Mutations in a minibinder against a Caulobacter winged helix protein

The target is a winged helix DNA-binding protein from Caulobacter, with the sequence: MTGSTMRSWSSPGAATTLESFAGFLLAMTSITPPRASARQMLAFCIVAMANIRNESINLADLMTAGGDDGDGKAILGRSIERTFGLFMEPTRQNPDGLGWVTQELDPDDRRKKYLKLTEKGWEAVATIAEGTWRAS

The starting minibinder is: MRISESDEIREIVILLKAQMILLDALVKRSDKEKDSDDDEDDDIDEDDKKILRHMIREAKSLLDILMS

Modelled complex:
Amino acid sequence: MTGSTMRSWSSPGAATTLESFAGFLLAMTSITPPRASARQMLAFCIVAMANIRNESINLADLMTAGGDDGDGKAILGRSIERTFGLFMEPTRQNPDGLGWVTQELDPDDRRKKYLKLTEKGWEAVATIAEGTWRAS
Amino acid sequence: MRISESDEIREIVILLKAQMILLDALVKRSDKEKDSDDDEDDDIDEDDKKILRHMIREAKSLLDILMS
């Protein structure tokens, strides 16, 4: 919760909701692969939210936090467990991982794995936040 | 309007939700840190917080319309 990963973006002029959304989209698309889905982007923002709040979050929490669409279906379904690998450290099975998120084990329960932002992940958050604020 | 059935509009709803989640977290972190003397560099000033809260309310209203 330190400010070292939070840029001095807090002083920009007011942005309208539409301009802020456009800035968000431009920032997200500039740092993600062309095939990144809206659901993957949502999932990353939820993990970022938890990390900004210094709260623990695992994959089950992530799927719950995604909520339901207008038809009552989970927005972040079972496929997110696999597709969230986009943000994880590169592995043999996911060589294209961005390295923005890592898993840490709960010191009291090794079956609990929490999603934590890496230095690259905090830089990504800073980029997105700056894009969201810079409209005008 | 029943827009949850369109793939394109569904993607917009998801992305607007993502933006709202991130902005809300940043504002709430800044509010929480007003009770601490140690993190002045990360604080969102009060005028910017008012703007962000307004944007979050507008985004929520838009989401309600799009998902209705």

All structures and effects described here come from a structural model, and remain plausible but untested predictions.

The first design combines Q19→F and M55→N. Q19, in the binder's first helix, hydrogen-bonds to target S20 and lies against target F21 and F24, while M55, in the second helix, only grazes target T17 and S20. The pair is predicted to improve binding and becomes the running best. F19 gives up the hydrogen bonding but keeps those neighbors and adds target T132, and N55 hydrogen-bonds to target T17. An aromatic ring among phenylalanines and an amide beside a threonine both seem well matched, though their contributions cannot be separated.

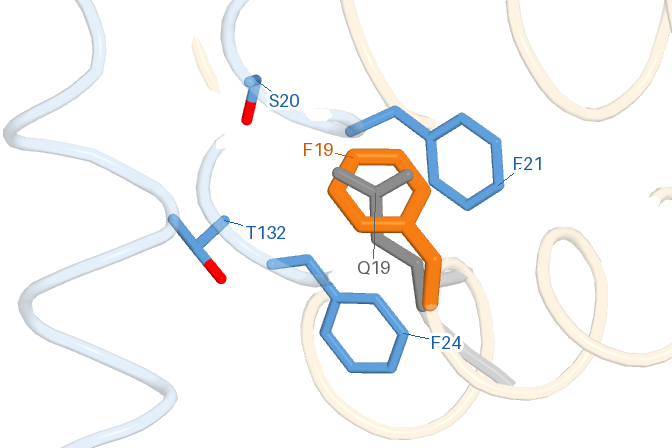
Q19→F beside target S20, F21, F24 and T132, with the old side chain gray, the new one orange and target residues blue. Here and below, any dashes link polar atoms that lie close in one sampled model; only those that persist from model to model count as bonds in the text.

The next design carries K28→D, D48→R and L62→M. K28 sits near the like charge of target R53, and the other two residues make no steady contact. Together the mutations are predicted to be neutral, so the running best stands. D28 forms a salt bridge with target R53, R48 reaches target W133 as binder I44 loses it, and M62 touches target L18. The salt bridge may be worth little because water competes for surface charges.

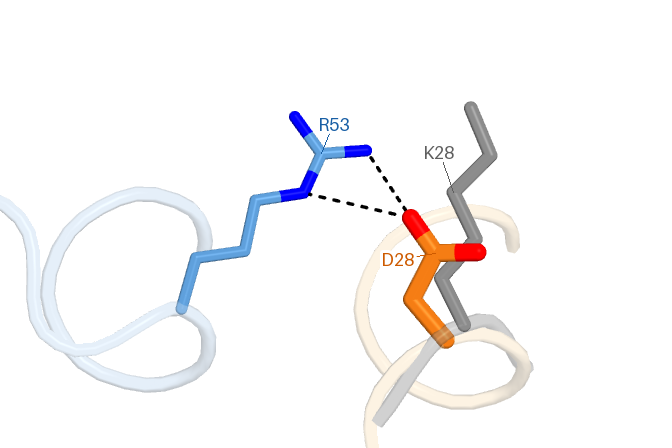
K28→D with target R53.

A18→S, I21→P and D24→E all alter the first helix. A18 nestles against target F24, L42 and C45, I21 rests on target I46 and M49, and D24 pairs with target R53. This design is predicted to impair binding severely and is discarded. The model cannot place it reliably. Proline disrupts helical hydrogen bonding and serine brings a hydroxyl into a nonpolar site, so either could be responsible.

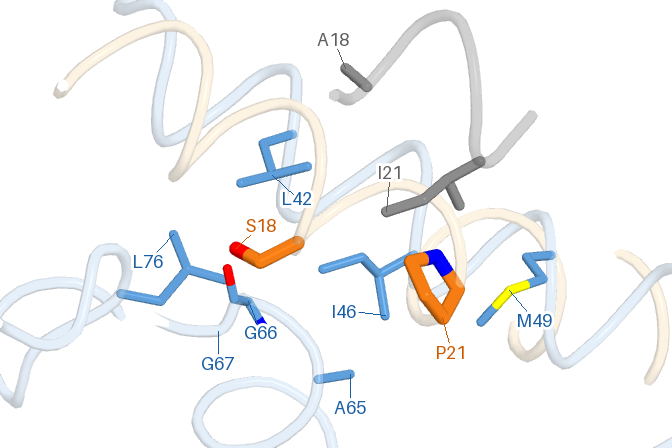
A18→S and I21→P overlaid on the earlier pose, near target L42, I46 and M49.

F19→W enlarges the ring that lies against target S20, F21, F24 and T132. It is predicted to be tolerated, without gain, and phenylalanine stays. The indole reaches target T17 and hydrogen-bonds to target T132, suggesting that the site has spare room but needs no more than a simple ring.

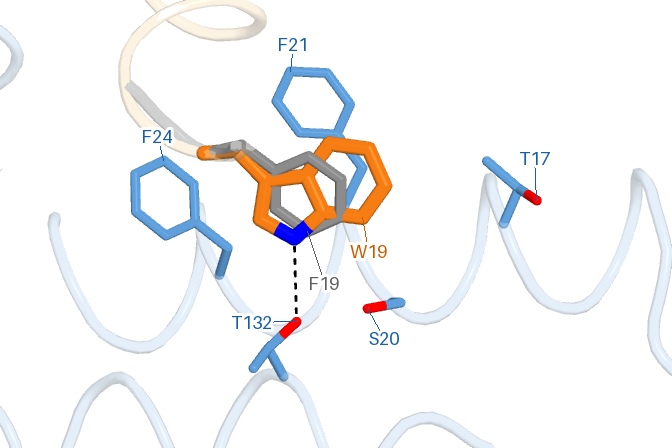
F19→W among target T17, S20, F21, F24 and T132.

S4→F, in a loop near the binder's N-terminus, is paired with L62→M in the second helix. Neither original residue touches the target consistently. The combination is predicted to be neutral and is not kept. F4 finds no partner, and M62 meets target W9, T17 and L18, apparently too peripheral a contact to matter.

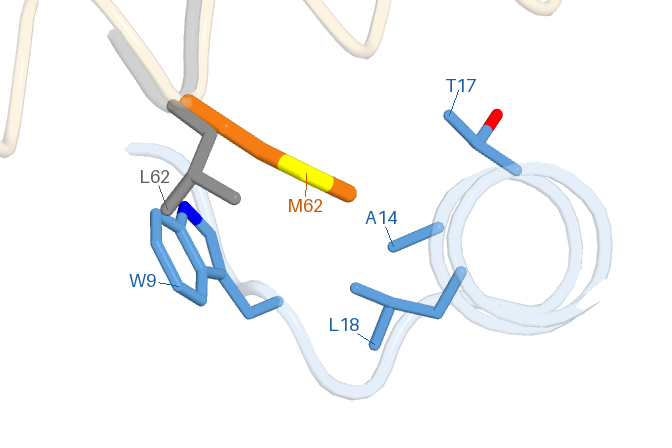
L62→M near target W9, T17 and L18.

Another design brings together I12→N, L23→R and D24→N. In the running best, I12 brushes target F21, L23 leans on target T132, and D24 forms its salt bridge with target R53. These mutations are predicted to be deleterious and are dropped. The binder shifts, R23 moves onto target W133, N24 has no steady partner, and binder L15 loses target F21. Losing both the charge pair and some nonpolar packing probably loosens the first helix's fit.

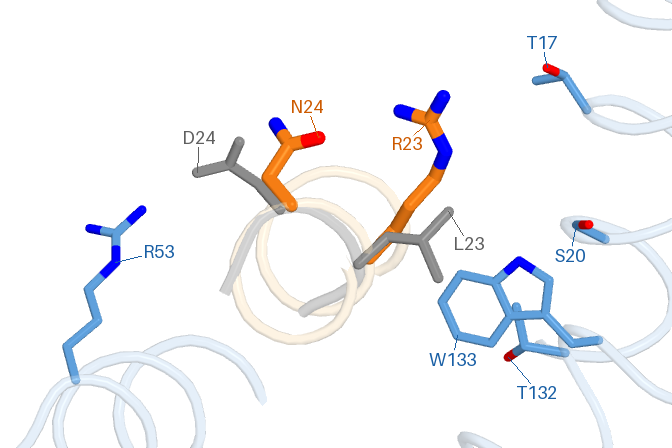
L23→R and D24→N with target R53, T132 and W133.

A25→E and N55→H replace an alanine facing target M49 and I52 and the asparagine bonded to target T17. The design is predicted to be highly damaging and is set aside. No dependable pose emerges. A carboxylate pressed against nonpolar side chains is a likely cause, although the histidine may contribute.

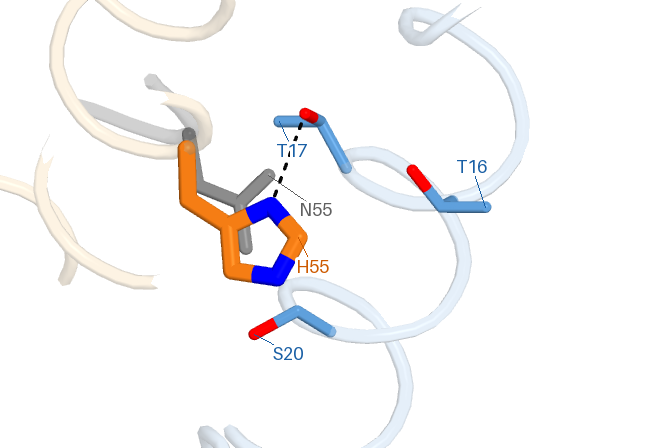
N55→H near target T16, T17 and S20.

L52→F and N55→Y put rings on the second helix, where L52 contacts target W133 and N55 contacts target T16 and T17. The pair is predicted to leave binding essentially unchanged, and the running best remains. F52 keeps target W133, while Y55 loses the hydrogen bond but spreads onto target S20 and S136. Broader contact may make up for the missing bond.

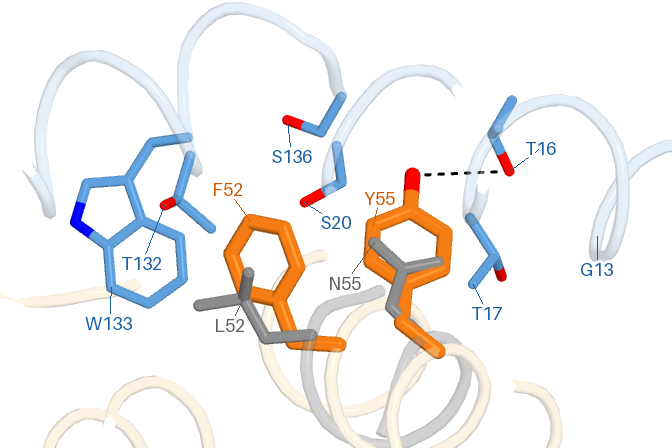
N55→Y and L52→F with target T16, T17, S20, W133 and S136.

L22→N, N55→D and E58→H come next. L22 packs against target C45 and I128, N55 bonds to target T17, and E58 lies over target G13 and T17. Binding is predicted to be greatly impaired, and none of the mutations is retained. The complex has no reliable structure. A polar amide in place of leucine plausibly spoils the hydrophobic center of the interface, but the other changes are not cleared.

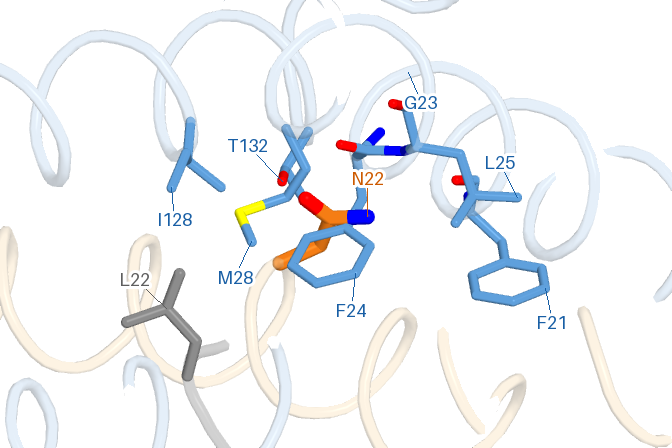
L22→N overlaid on the earlier pose, near target F24, I128 and T132.

L15→M and A18→R act on neighboring turns of the first helix. L15 sits among target F21, L25, A38 and M41, and A18 among target F24, L42 and C45. This pair is predicted to be strongly deleterious and is rejected. The model finds no convincing way to dock it. Methionine is a mild substitution, so the likelier cause is a long, charged arginine in a nonpolar space that held only a methyl group.

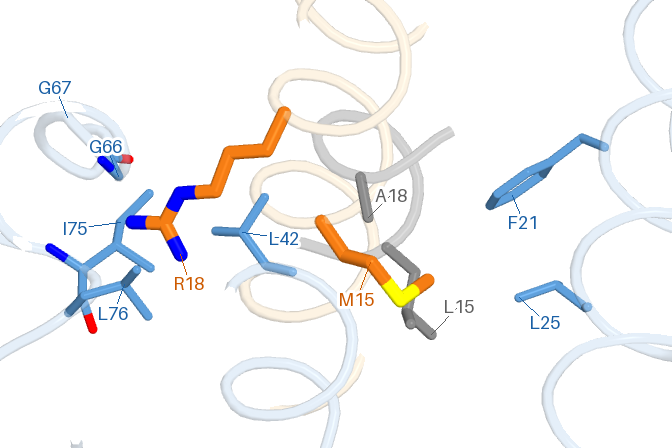
A18→R and L15→M overlaid on the earlier pose, near target F21, L25, L42 and I75.

R29→L and H54→E change residues that touch target I52 and G13, respectively. Their joint effect is predicted to be neutral, and neither is carried forward. L29 still contacts target I52, perhaps much as the arginine's hydrocarbon stem did. E54 lets go of the target, while binder E58 gains a hydrogen bond to target T17.

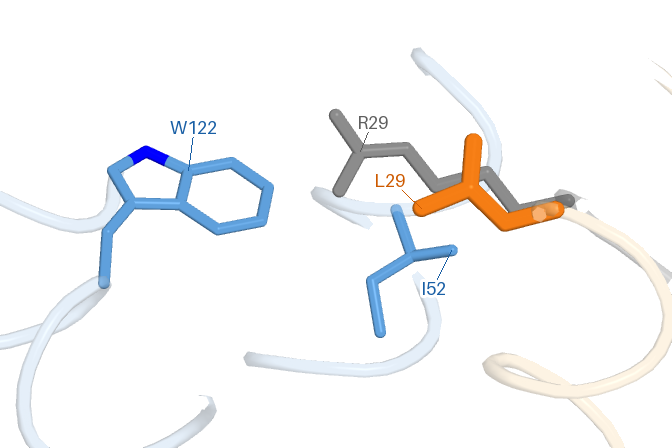
R29→L with target I52 and W122.

D48→R, now alone, reverses a second-helix charge that has no steady partner on the target. The mutation is predicted to be tolerated but no improvement, leaving the running best as it is. The arginine makes no lasting contact either, which probably explains the indifference.

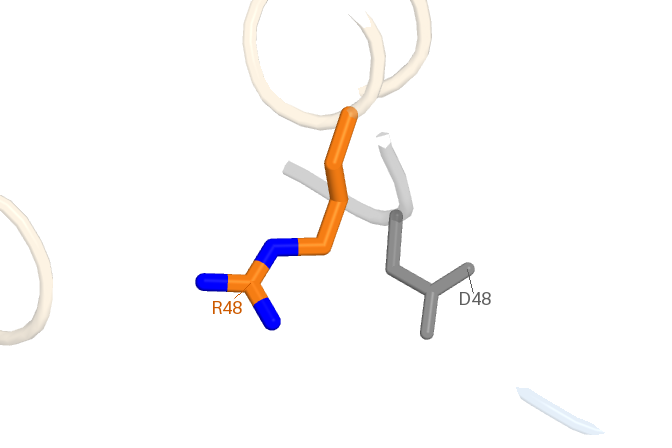
D48→R, with no target residue close enough to be drawn.

The following design joins I21→A, D48→R and I65→Y. I21 packs on target I46 and M49, while D48 and I65 lack steady contacts. The combination is predicted to be advantageous and becomes the running best. A21 retains target M49, and R48 touches target W133. Y65 lies along target R7, S8 and W9 and hydrogen-bonds to the R7 backbone, and binder E58, S61 and L62 also engage this N-terminal segment. Since D48→R did little alone, the gain probably comes from that added surface, a closer fit allowed by alanine, or both.

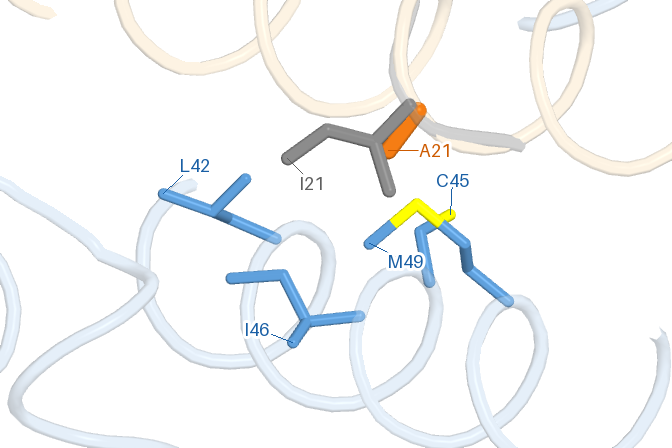
I21→A with target L42, C45, I46 and M49.

N55→F removes the amide that hydrogen-bonds to target T17. This single mutation is predicted to impair binding sharply, so asparagine stays. F55 packs against target T16, T17 and S20, but the hydrogen bonds from binder E58 to target S11 and from binder Y65 to target R7 disappear. The ring may disturb the second helix's hold on the target's N-terminus. Bulk alone is an insufficient explanation, because tyrosine was tolerated here. Its hydroxyl, the accompanying L52→F or the earlier background could account for the difference.

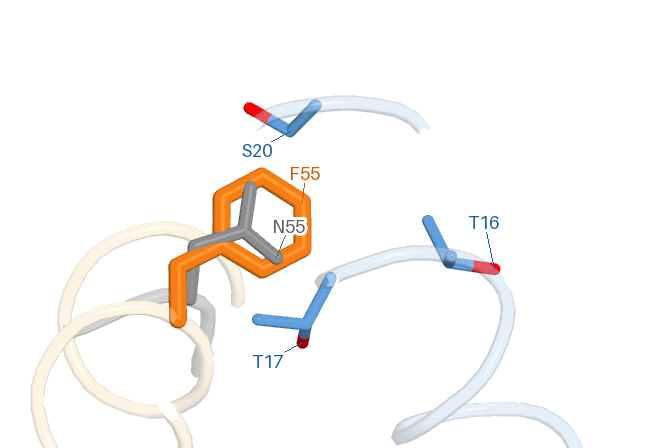
N55→F with target T16, T17 and S20.

A25→G strips away the methyl group that contacts target M49 and I52. The change is predicted to be beneficial, and this design takes over as the running best. G25 barely meets the target, but binder A21 now packs against target C45 and I46, and binder K28 against target R53. Although glycine usually costs helix stability, here it appears to let the helix settle closer.

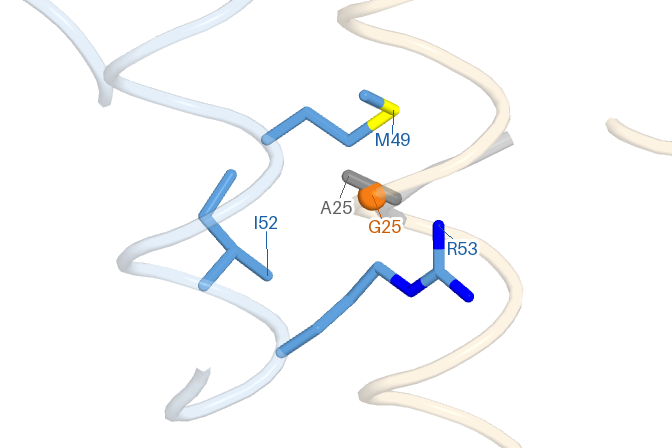
A25→G with target M49, I52 and R53.

F19→Y and E58→N modify the ring beside target F21 and F24 and the glutamate bonded to target S11. The design is predicted to be neutral and is not adopted. Y19 keeps its packing and hydrogen-bonds to target S20, while N58 bonds to target S11 and T17 and the backbone of P12 and G13. These bonds may merely replace ones made with water.

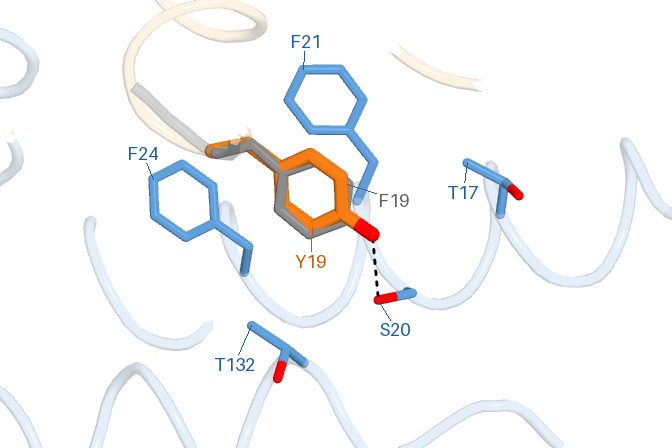
F19→Y with target S20, F21, F24 and T132.

R2→D reverses a charge in the binder's N-terminal loop, where the arginine makes no steady contact. No appreciable change in binding is predicted, and the running best is kept. The aspartate also stays clear of the target, so its charge presumably matters little.

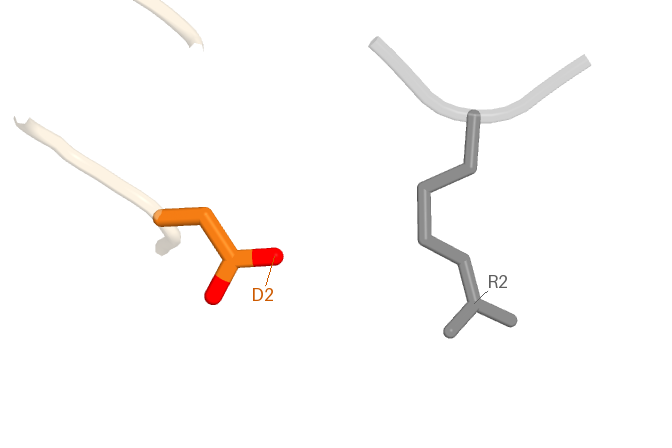
R2→D, with the old binder overlaid on the new pose and no target residue close enough to be drawn.

F19→N and L22→I alter two residues that share target F24, with F19 also touching target S20, F21 and T132, and L22 touching target I128. The pair is predicted to be severely damaging and is discarded. No trustworthy pose remains. Asparagine probably leaves the aromatic patch uncovered, and isoleucine's branching near the backbone may worsen the fit.

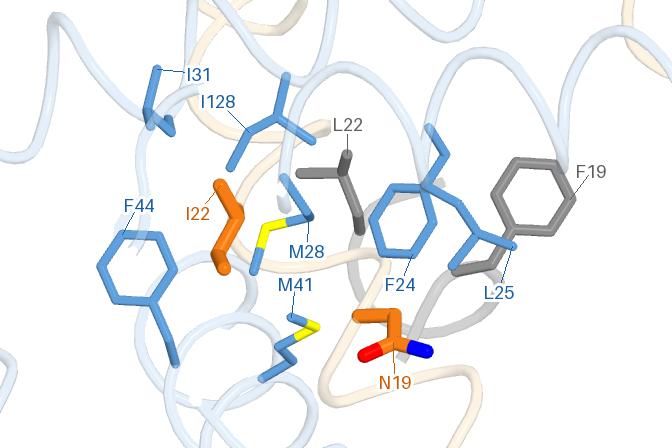
F19→N and L22→I overlaid on the earlier pose, near target F24, L25 and I128.

The best design overall carries Q19→F, I21→A, A25→G, D48→R, M55→N and I65→Y. It has a confidently modelled interface and is predicted to bind far better than the starting minibinder.

Its sequence is: MRISESDEIREIVILLKAFMALLDGLVKRSDKEKDSDDDEDDDIDEDRKKILRHNIREAKSLLDYLMS

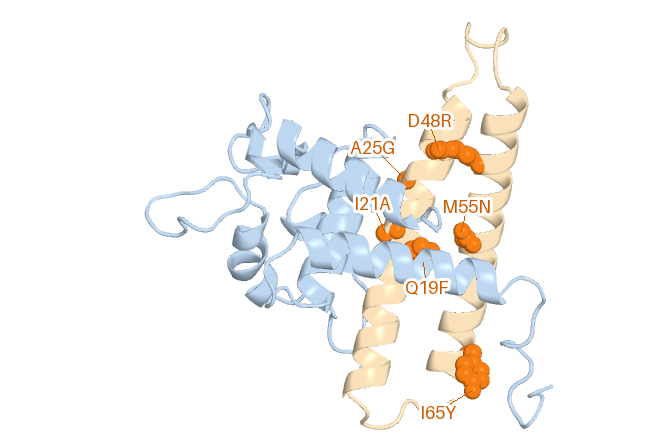
The final complex, with the target pale blue, the binder pale orange and side chains that differ from the start as orange spheres.

The predictions favor a binder whose first helix presents a nonpolar face to this target. Binder I14 and L15 cover the patch around target L25, A38, M41 and L42, and L22 meets target F24 and I128. Position 19 suits an aromatic ring against target F21 and F24, with phenylalanine, tryptophan and tyrosine all accommodated. Small residues are favored along the target helix bearing L42, C45, I46, M49 and I52: alanine at binder positions 18 and 21, and glycine at 25.

On the second helix, the predictions favor polar side chains, with N55 bonding to target T17 and E58 to target S11, while L62 rests on target W9. Y65 arrived with an improvement, but its own contacts do not persist in the final model.

Phenylalanine at 55 is best avoided. So, on the less direct evidence of combined mutations, are proline within the first helix, polar or charged residues at 18, 22 and 25, and a small polar residue at 19. Changes to the binder's N-terminal loop and extra charge pairs or hydrogen bonds at the rim bring little predicted benefit.